# Side-chain swaps in a minibinder against a TfoX-like protein

The target is a TfoX-like protein from Glaciihabitans.

Target sequence: MTNHEEPSVYYSSLEGRYLAHEGVELVRSLDGPALAFEGSIFAFRRDESLVVKLGADTAASAVTTGHGSAFRSSETHAPPSWILIPFSTADPHRFAHYLERAYEHARSRVL

Starting binder sequence: SPRSLEELLKELRELAKDFDDDDRELMAYPYVGAVVKKRPGRGYAPFADMSEEEAAEILEELIEILRELRRLRRRARRRKRRAQ

In silico complex, binder last:
Amino acid sequence: MTNHEEPSVYYSSLEGRYLAHEGVELVRSLDGPALAFEGSIFAFRRDESLVVKLGADTAASAVTTGHGSAFRSSETHAPPSWILIPFSTADPHRFAHYLERAYEHARSRVL
Amino acid sequence: SPRSLEELLKELRELAKDFDDDDRELMAYPYVGAVVKKRPGRGYAPFADMSEEEAAEILEELIEILRELRRLRRRARRRKRRAQ
Repeated sequence: MTNHEEPSVYYSSLEGRYLAHEGVELVRSLDGPALAFEGSIFAFRRDESLVVKLGADTAASAVTTGHGSAFRSSETHAPPSWILIPFSTADPHRFAHYLERAYEHARSRVL
Repeated sequence: SPRSLEELLKELRELAKDFDDDDRELMAYPYVGAVVKKRPGRGYAPFADMSEEEAAEILEELIEILRELRRLRRRARRRKRRAQ
């Protein structure tokens, strides 16, 4: 069962799926390799968590439901649309869900 | 010869015009602190314990990243226009 694998293996599997989409590329960032759609970075891995750029409503919902937290660039500042999603054994589809939301958001921004 | 921090910050500010606030904050916030150092009382200053040479290296890397993202955005827009 894929939900018993290490979170980094889980992320790599999902990453490969998105790289097969037209317009999706792995790009360099200061936080390491990141998924981008047509030059808009939308996701990368941080340790055993997924970091994603979400639409404002989705980002707020992720925080209020306890699925994730604001991805902090410092103790005093956290960009509101970037959300850190911890790996969840209780909800093994959570990475896939938020990665898809981030991809949809990236696509909507480059229209 | 290496560019000065002032020259690098100028280029970074020009490139940043093509990116939204959250993208700038993610990719550059620890390093935008170097940009904001000249305006005390604002934000975090991650360059506080960093040499000028180290700061320049990070700014050059960030500029390269932003140039590549801008190139990808421009390429995608050109492909869409040709497809119409």

Every structure and binding effect here is a computed prediction, presumably a reasonable guess, and none has been measured.

## G33E and R73Q

What do G33E in the binder's second helix and R73Q in its third do to the starting design?

Prediction: This candidate is expected to be a stronger binder, and becomes the reference. Binder Q73 keeps arginine's hydrogen bond to the backbone of target G39 while removing a positive charge near target R109, plausibly easing repulsion. E33 grazes target T76 and H77, where glycine had no steady contact. Either swap could be responsible.

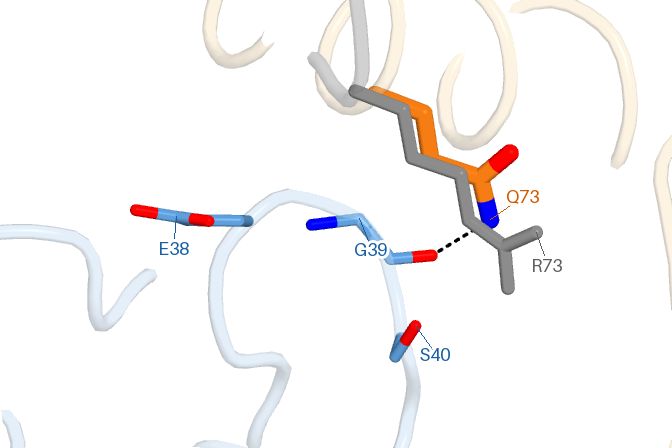
R73Q beside target E38, G39 and S40, with the old side chain gray, the new one orange and target residues blue. Throughout, dashed lines are the polar contacts of just the one model drawn; the description keeps to bonds found in a majority of the models.

## E25K and L26V

How do E25K and L26V, neighbors in the second helix, compare with that reference?

Prediction: The pair is predicted to bind more tightly and is carried forward. Binder K25 keeps the backbone hydrogen bond to target S73 and now lies along H77 as well as P79. The smaller V26 retains target F44, F71 and W82 and adds P79. Binder D23 also gains a hydrogen bond to target W82, and binder M27 meets target I41, suggesting a closer fit against this largely aromatic patch.

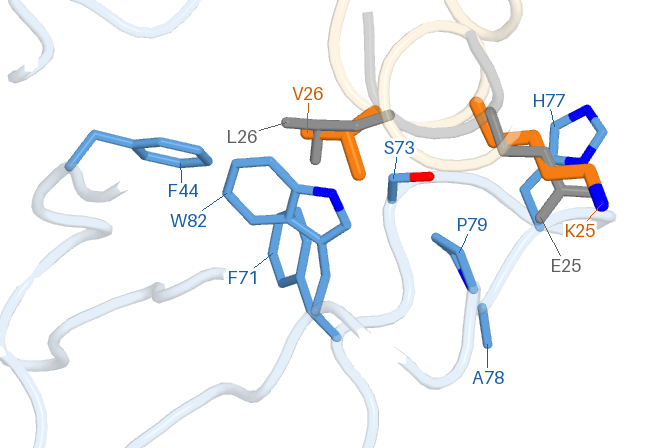
L26V and E25K with target F44, F71, S73, H77, P79 and W82.

## E61R and K80H

What follows from E61R and K80H in the third helix?

Prediction: Binding should be about the same, so the reference stays. Binder position 61 rests against target L30 with either charge. H80 trades lysine's salt bridge to target E38 for a hydrogen bond and close contact. Elsewhere, binder E33 gains a hydrogen bond to target S74 and binder D20 loses its bridge to target R109, changes that may offset each other.

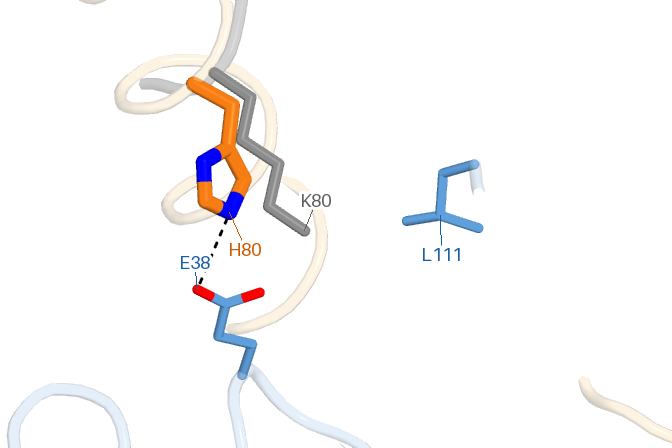
K80H near target E38 and L111.

## M27H

What does M27H do alone in the second helix?

Prediction: A stronger binder is expected, and this candidate becomes the reference. Methionine touched only target I41, whereas histidine also reaches F44 and W82. Its flat ring probably suits these aromatic neighbors better than a flexible chain does. Binder P30 also settles against target H77.

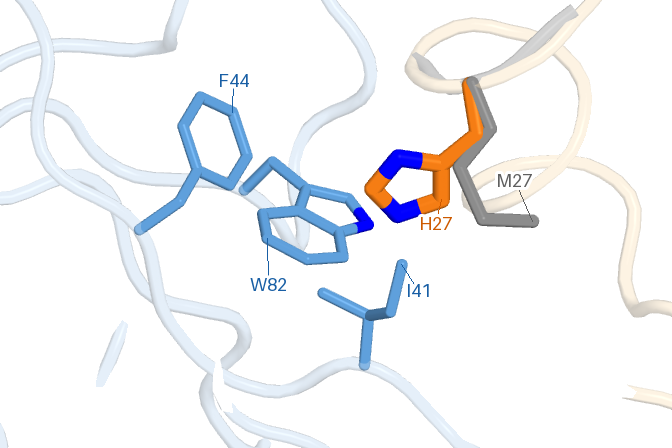
M27H with target I41, F44 and W82.

## Y29W and L72M

How does the binder fare with Y29W and L72M?

Prediction: Little change in binding is expected, and neither swap is kept. The larger ring at binder position 29 still just leans on target H77. In the third helix, M72 adds target V27 to leucine's contacts with E25 and G39, but binder E64 loses its salt bridge to target R28. Extra reach brings no evident net benefit.

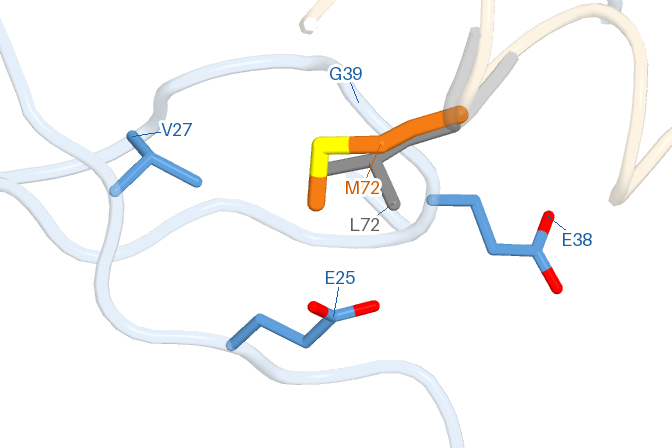
L72M near target E25, V27, E38 and G39.

## D22A and K25E

What happens with D22A and K25E in the second helix?

Prediction: The candidate is predicted to bind far more weakly and is dropped. Binder D22 hydrogen-bonded to both the side chain and backbone of target S81. Alanine cannot do this, and only brushes S81 and W82. The binder shifts: its E25 moves to target S74, and its H27 leaves target F44 and W82. Since earlier designs tolerated E25, losing the aspartate is the likelier cause.

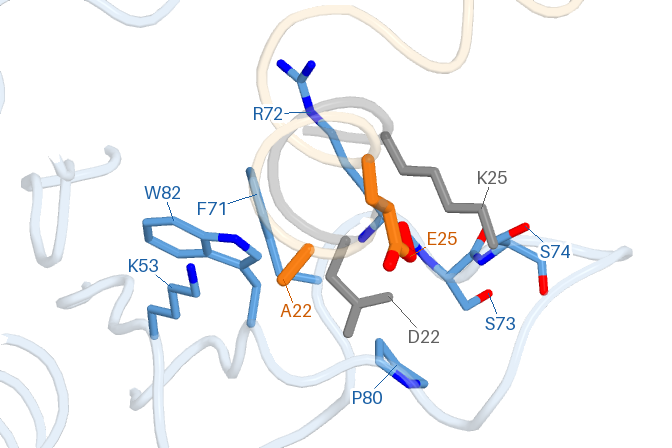
K25E and D22A near target K53, F71, S73, S74, P80 and W82.

## Y29F and L69I

What comes of combining Y29F with L69I?

Prediction: This is expected to be a weaker binder, so the reference stands. Binder F29 keeps tyrosine's contact with target H77. In the third helix, I69 retains target V27 and G39 but loses I41, and binder L72 lets go of target G39. Isoleucine branches nearer the backbone than leucine and may fit these target strands less well.

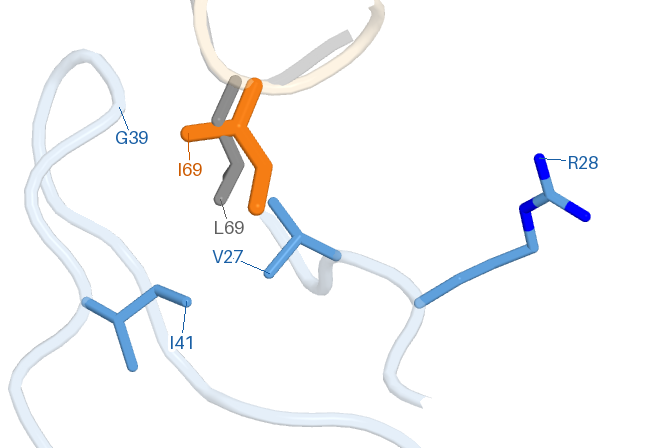
L69I with target V27, R28, G39 and I41.

## Y29F and I65T

And if Y29F comes with I65T?

Prediction: Binding is predicted to hold about level, and the reference stays. Binder F29 again meets target H77. Where I65 lay across target R28, S29 and L30, threonine keeps S29 and hydrogen-bonds to the R28 backbone, perhaps compensating for lost nonpolar contact. Binder E61 replaces E64 in the salt bridge to target R28. With Y29F tolerated here, L69I more likely explains the previous loss.

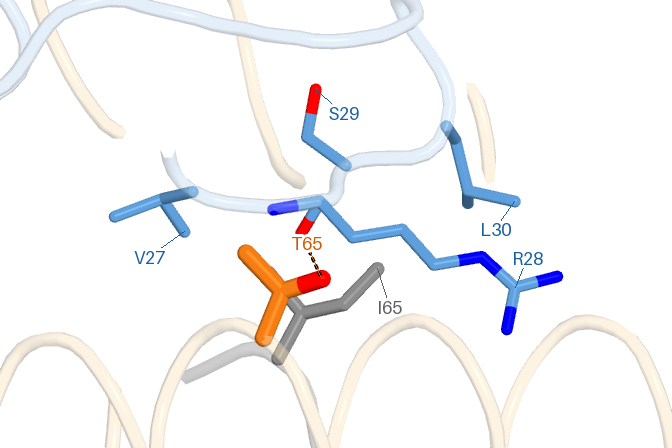
I65T beside target V27, R28, S29 and L30.

## D22Y and L62E

Where do D22Y and L62E leave the binder?

Prediction: A much weaker binder is expected, and the swaps are discarded. The model finds no reliable placement, so the new contacts are unknown. Tyrosine replaces the compact carboxylate that held target S81, while glutamate puts a charge where binder L62 met the nonpolar target L30. Either could be costly.

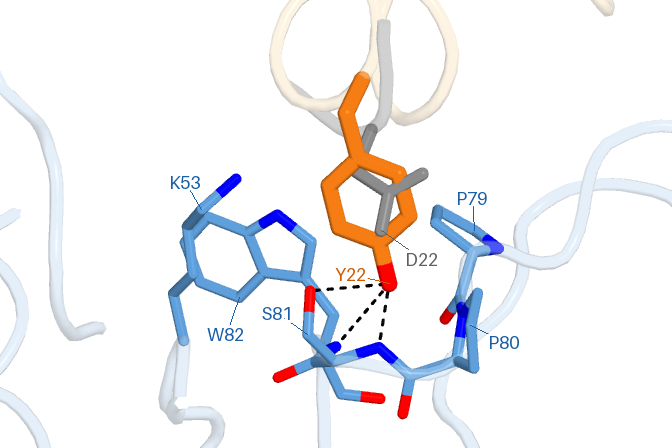
D22Y near target K53, P79, P80, S81 and W82.

## D22W

What is the effect of D22W by itself?

Prediction: It is predicted to bind far more weakly and is not kept. No dependable complex emerges, and this time binder position 22 alone accounts for it. Tryptophan cannot reproduce aspartate's hydrogen bonds to target S81, and its bulk may also crowd the loop around P79.

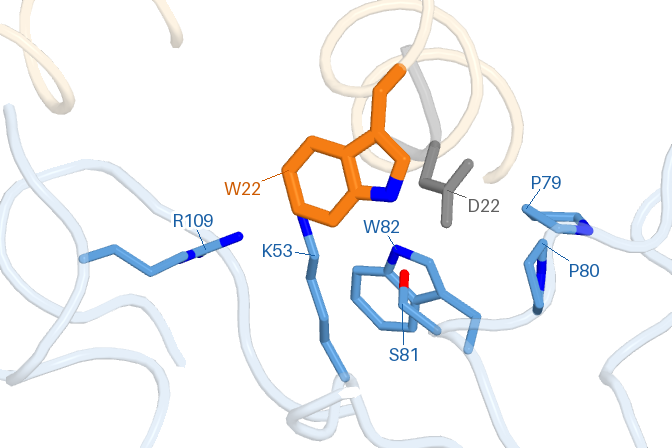
D22W laid onto the reference pose, with target K53, P79, P80, S81, W82 and R109.

## D22F and E64Y

How do D22F and E64Y play out together?

Prediction: Much weaker binding is expected, and the reference is unchanged. The binder's position becomes uncertain. Phenylalanine offers target S81 no side-chain hydrogen bond, and tyrosine cannot form binder E64's salt bridge to target R28. Other candidates lost that bridge without harm, which points toward position 22.

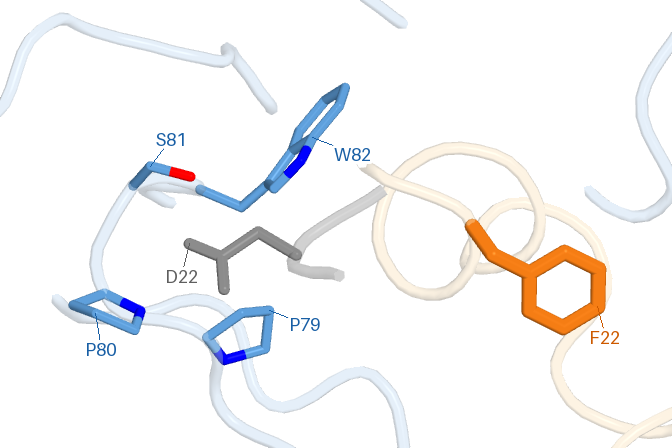
D22F laid onto the reference pose, with target P79, P80, S81 and W82.

## E61D and R79K

What do the charge-preserving swaps E61D and R79K do in the third helix?

Prediction: The candidate should bind about as well as the reference, which stays. Binder E61 rested on target L30, while the shorter D61 only skims R28 and L30. Binder R79 hardly reached target E38, and K79 forms a salt bridge with target E22 instead. That bridge brings no clear gain, perhaps because water competes for exposed charges.

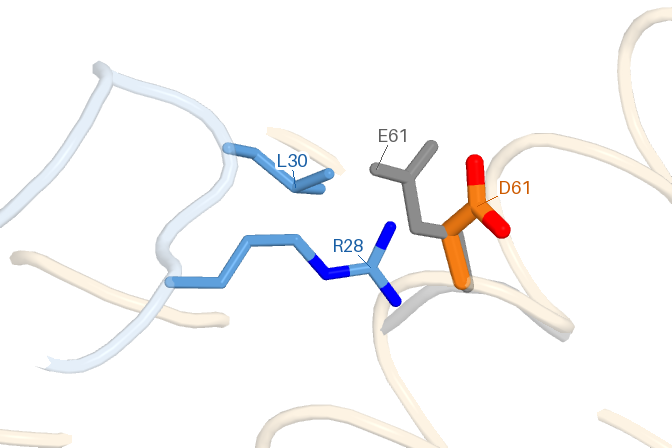
E61D beside target R28 and L30.

## Y31D and E64F

What results from Y31D in the second helix with E64F in the third?

Prediction: This pair is expected to make a far weaker binder and is set aside. No trustworthy binding arrangement is found. Binder Y31 lay against target L30 and hydrogen-bonded to target D31, so an aspartate there would lose nonpolar surface and could face a like charge. E64F also removes the bridge to target R28, and the two effects cannot be separated.

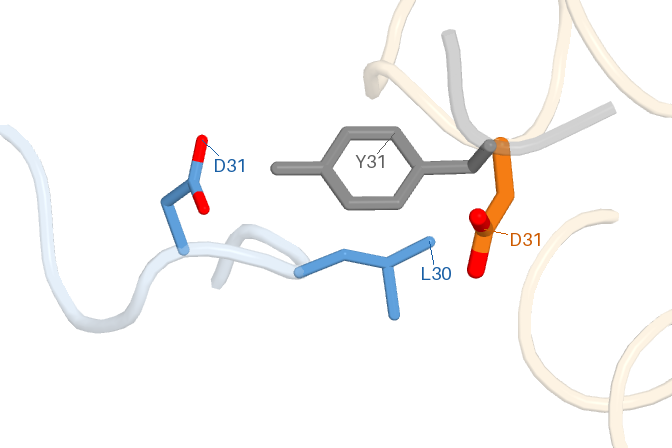
Y31D laid onto the reference pose, with target L30 and D31.

## Q73H and A76M

How does the third helix respond to Q73H and A76M?

Prediction: The candidate is predicted to bind more weakly, so neither swap is adopted. Binder H73 keeps glutamine's hydrogen bond to target G39, adds one to the E38 backbone and touches S40. M76 reaches target V110 as well as alanine's partner, E38. These added contacts do not explain the decline.

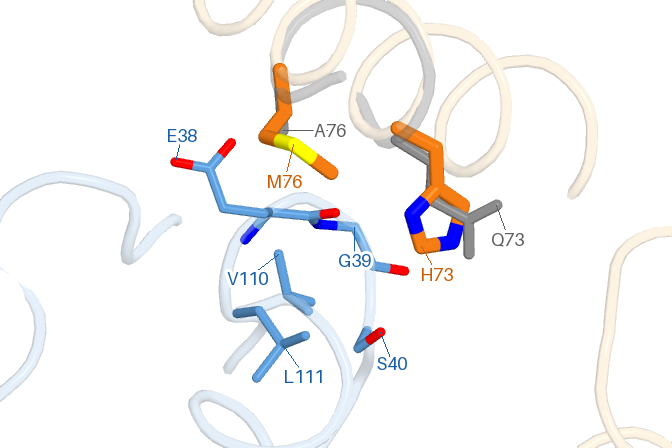
Q73H and A76M with target E38, G39, S40, V110 and L111.

## E33R and L69M

What changes with E33R and L69M?

Prediction: A weaker binder is expected, and the reference remains. In the reference, binder E33 hydrogen-bonds to target T76 and H77, whereas arginine merely lies against H77, which binder P30 now leaves. M69 keeps target I41 but loses V27 and G39. Like isoleucine, it covers only part of leucine's site, though either swap could cause the loss.

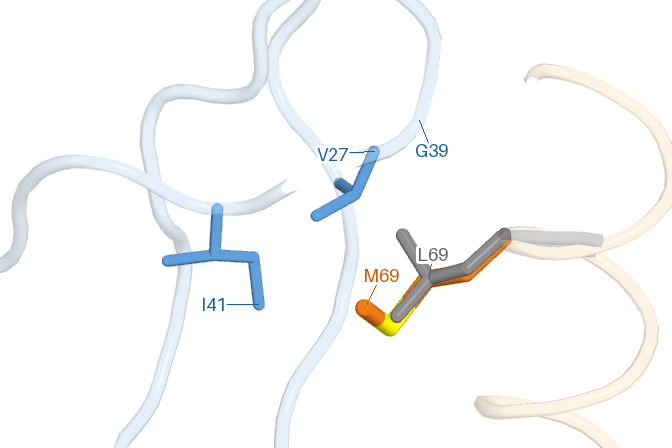
L69M near target V27, G39 and I41.

## Y31M and E33Y

What about Y31M and E33Y, both in the second helix?

Prediction: Binding is predicted to be much weaker, and the candidate is dropped. The model cannot place the binder with confidence. Methionine gives up binder Y31's hydrogen bond to target D31, and tyrosine replaces the carboxylate that held target T76 and H77. Losing polar links to both loops at once may be the problem.

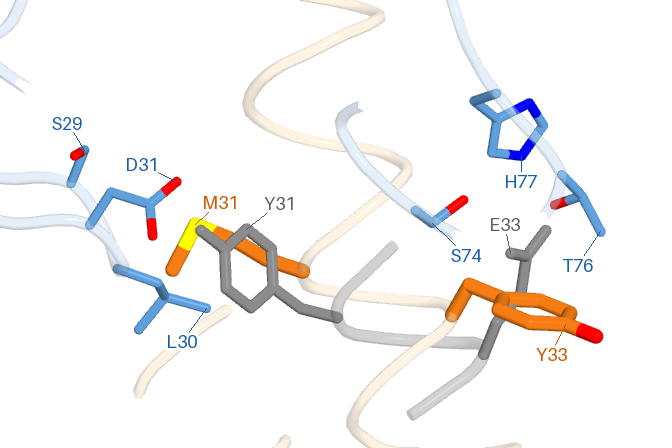
E33Y and Y31M laid onto the reference pose, with target L30, D31, S74, T76 and H77.

## K25L and I58L

What is the outcome of K25L together with I58L?

Prediction: This candidate is expected to be a weaker binder and is not carried forward. Binder L25 preserves lysine's contacts with target S73, H77 and P79, and L58 sits more firmly on target L30 than isoleucine did. Binder P30 loses target H77, but otherwise the contacts offer little explanation.

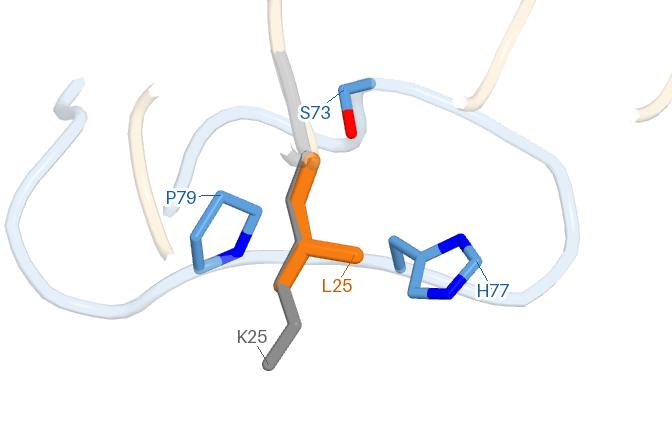
K25L with target S73, H77 and P79.

## Y31L and K80E

How do Y31L and K80E compare with the reference?

Prediction: No real change in binding is expected, so the reference stays. Binder L31 still touches target L30 but makes no hydrogen bond to D31. E80 gives up the salt bridge to target E38 and just grazes L111. Binder E61, L62 and I65 lose target L30, while binder E61 gains a bridge to target R28. Neither lost polar link appears essential.

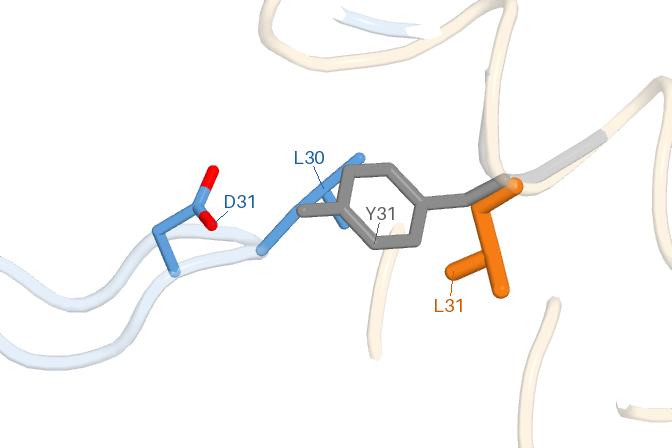
Y31L beside target L30 and D31.

## D22G and I65L

What do D22G and I65L do in combination?

Prediction: The pair is predicted to bind far more weakly and is discarded. No convincing complex forms. Glycine removes the side chain that held target S81 and may loosen the second helix, while leucine reshapes binder position 65 beside target R28, S29 and L30. Small and large replacements for binder D22 fare badly alike, so lost hydrogen bonding is the likelier common cause than crowding.

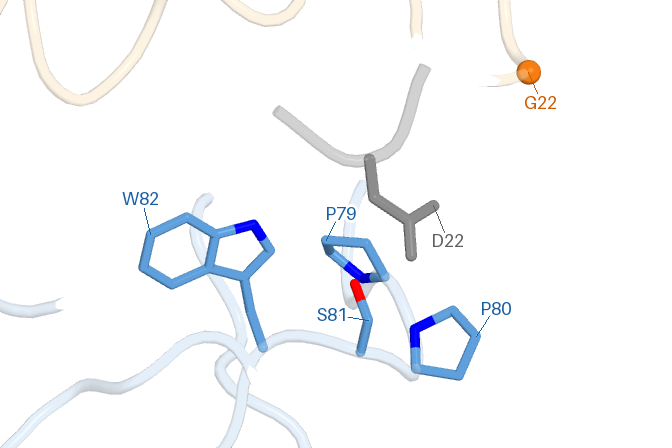
D22G laid onto the reference pose, with target P79, P80, S81 and W82.

## The overall best design

The best design is the M27H candidate, which also carries G33E, R73Q, E25K and L26V. It is predicted to bind far more tightly than the start, with a confidently modelled interface.

Final binder sequence: SPRSLEELLKELRELAKDFDDDDRKVHAYPYVEAVVKKRPGRGYAPFADMSEEEAAEILEELIEILRELRRLQRRARRRKRRAQ

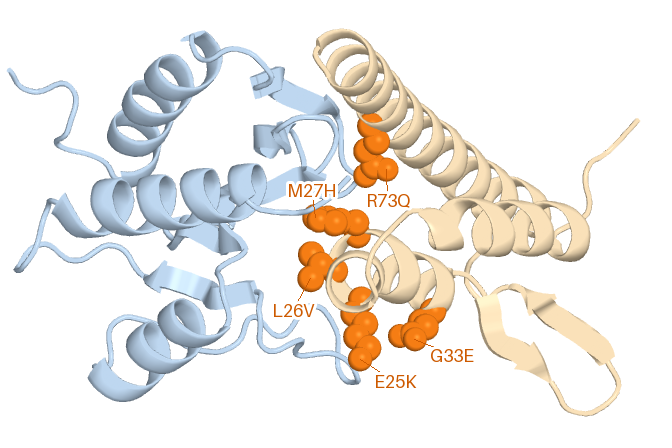
The final complex, with the target pale blue, the binder pale orange and side chains that differ from the start as orange spheres.

## What this target wants from a binder

The predictions favor aspartate at binder position 22, hydrogen-bonded to target S81. Every candidate replacing it is predicted to bind much more weakly, although only D22W was tried alone. Nearby, binder D20 and D23, never swapped, pair with target K53 and R109.

Against target I41, F44, F71 and W82, they favor a compact nonpolar V26 and the ring of H27, the one gain traced to a single swap. Along the target loop from S73 to P79, they favor binder K25 and E33, though both arrived with other swaps.

In the binder's third helix, they favor L69, spanning target V27, G39 and I41, and a neutral Q73 that bonds to the target backbone without placing positive charge near R109.

Binder positions 29, 61, 72, 79 and 80 look more forgiving, and position 31 accepts leucine as well as tyrosine. The predictions argue against replacing binder D22 or L69, against acid at binder positions 31 and 62 on less direct evidence, and against adding bulk simply to touch more of the target.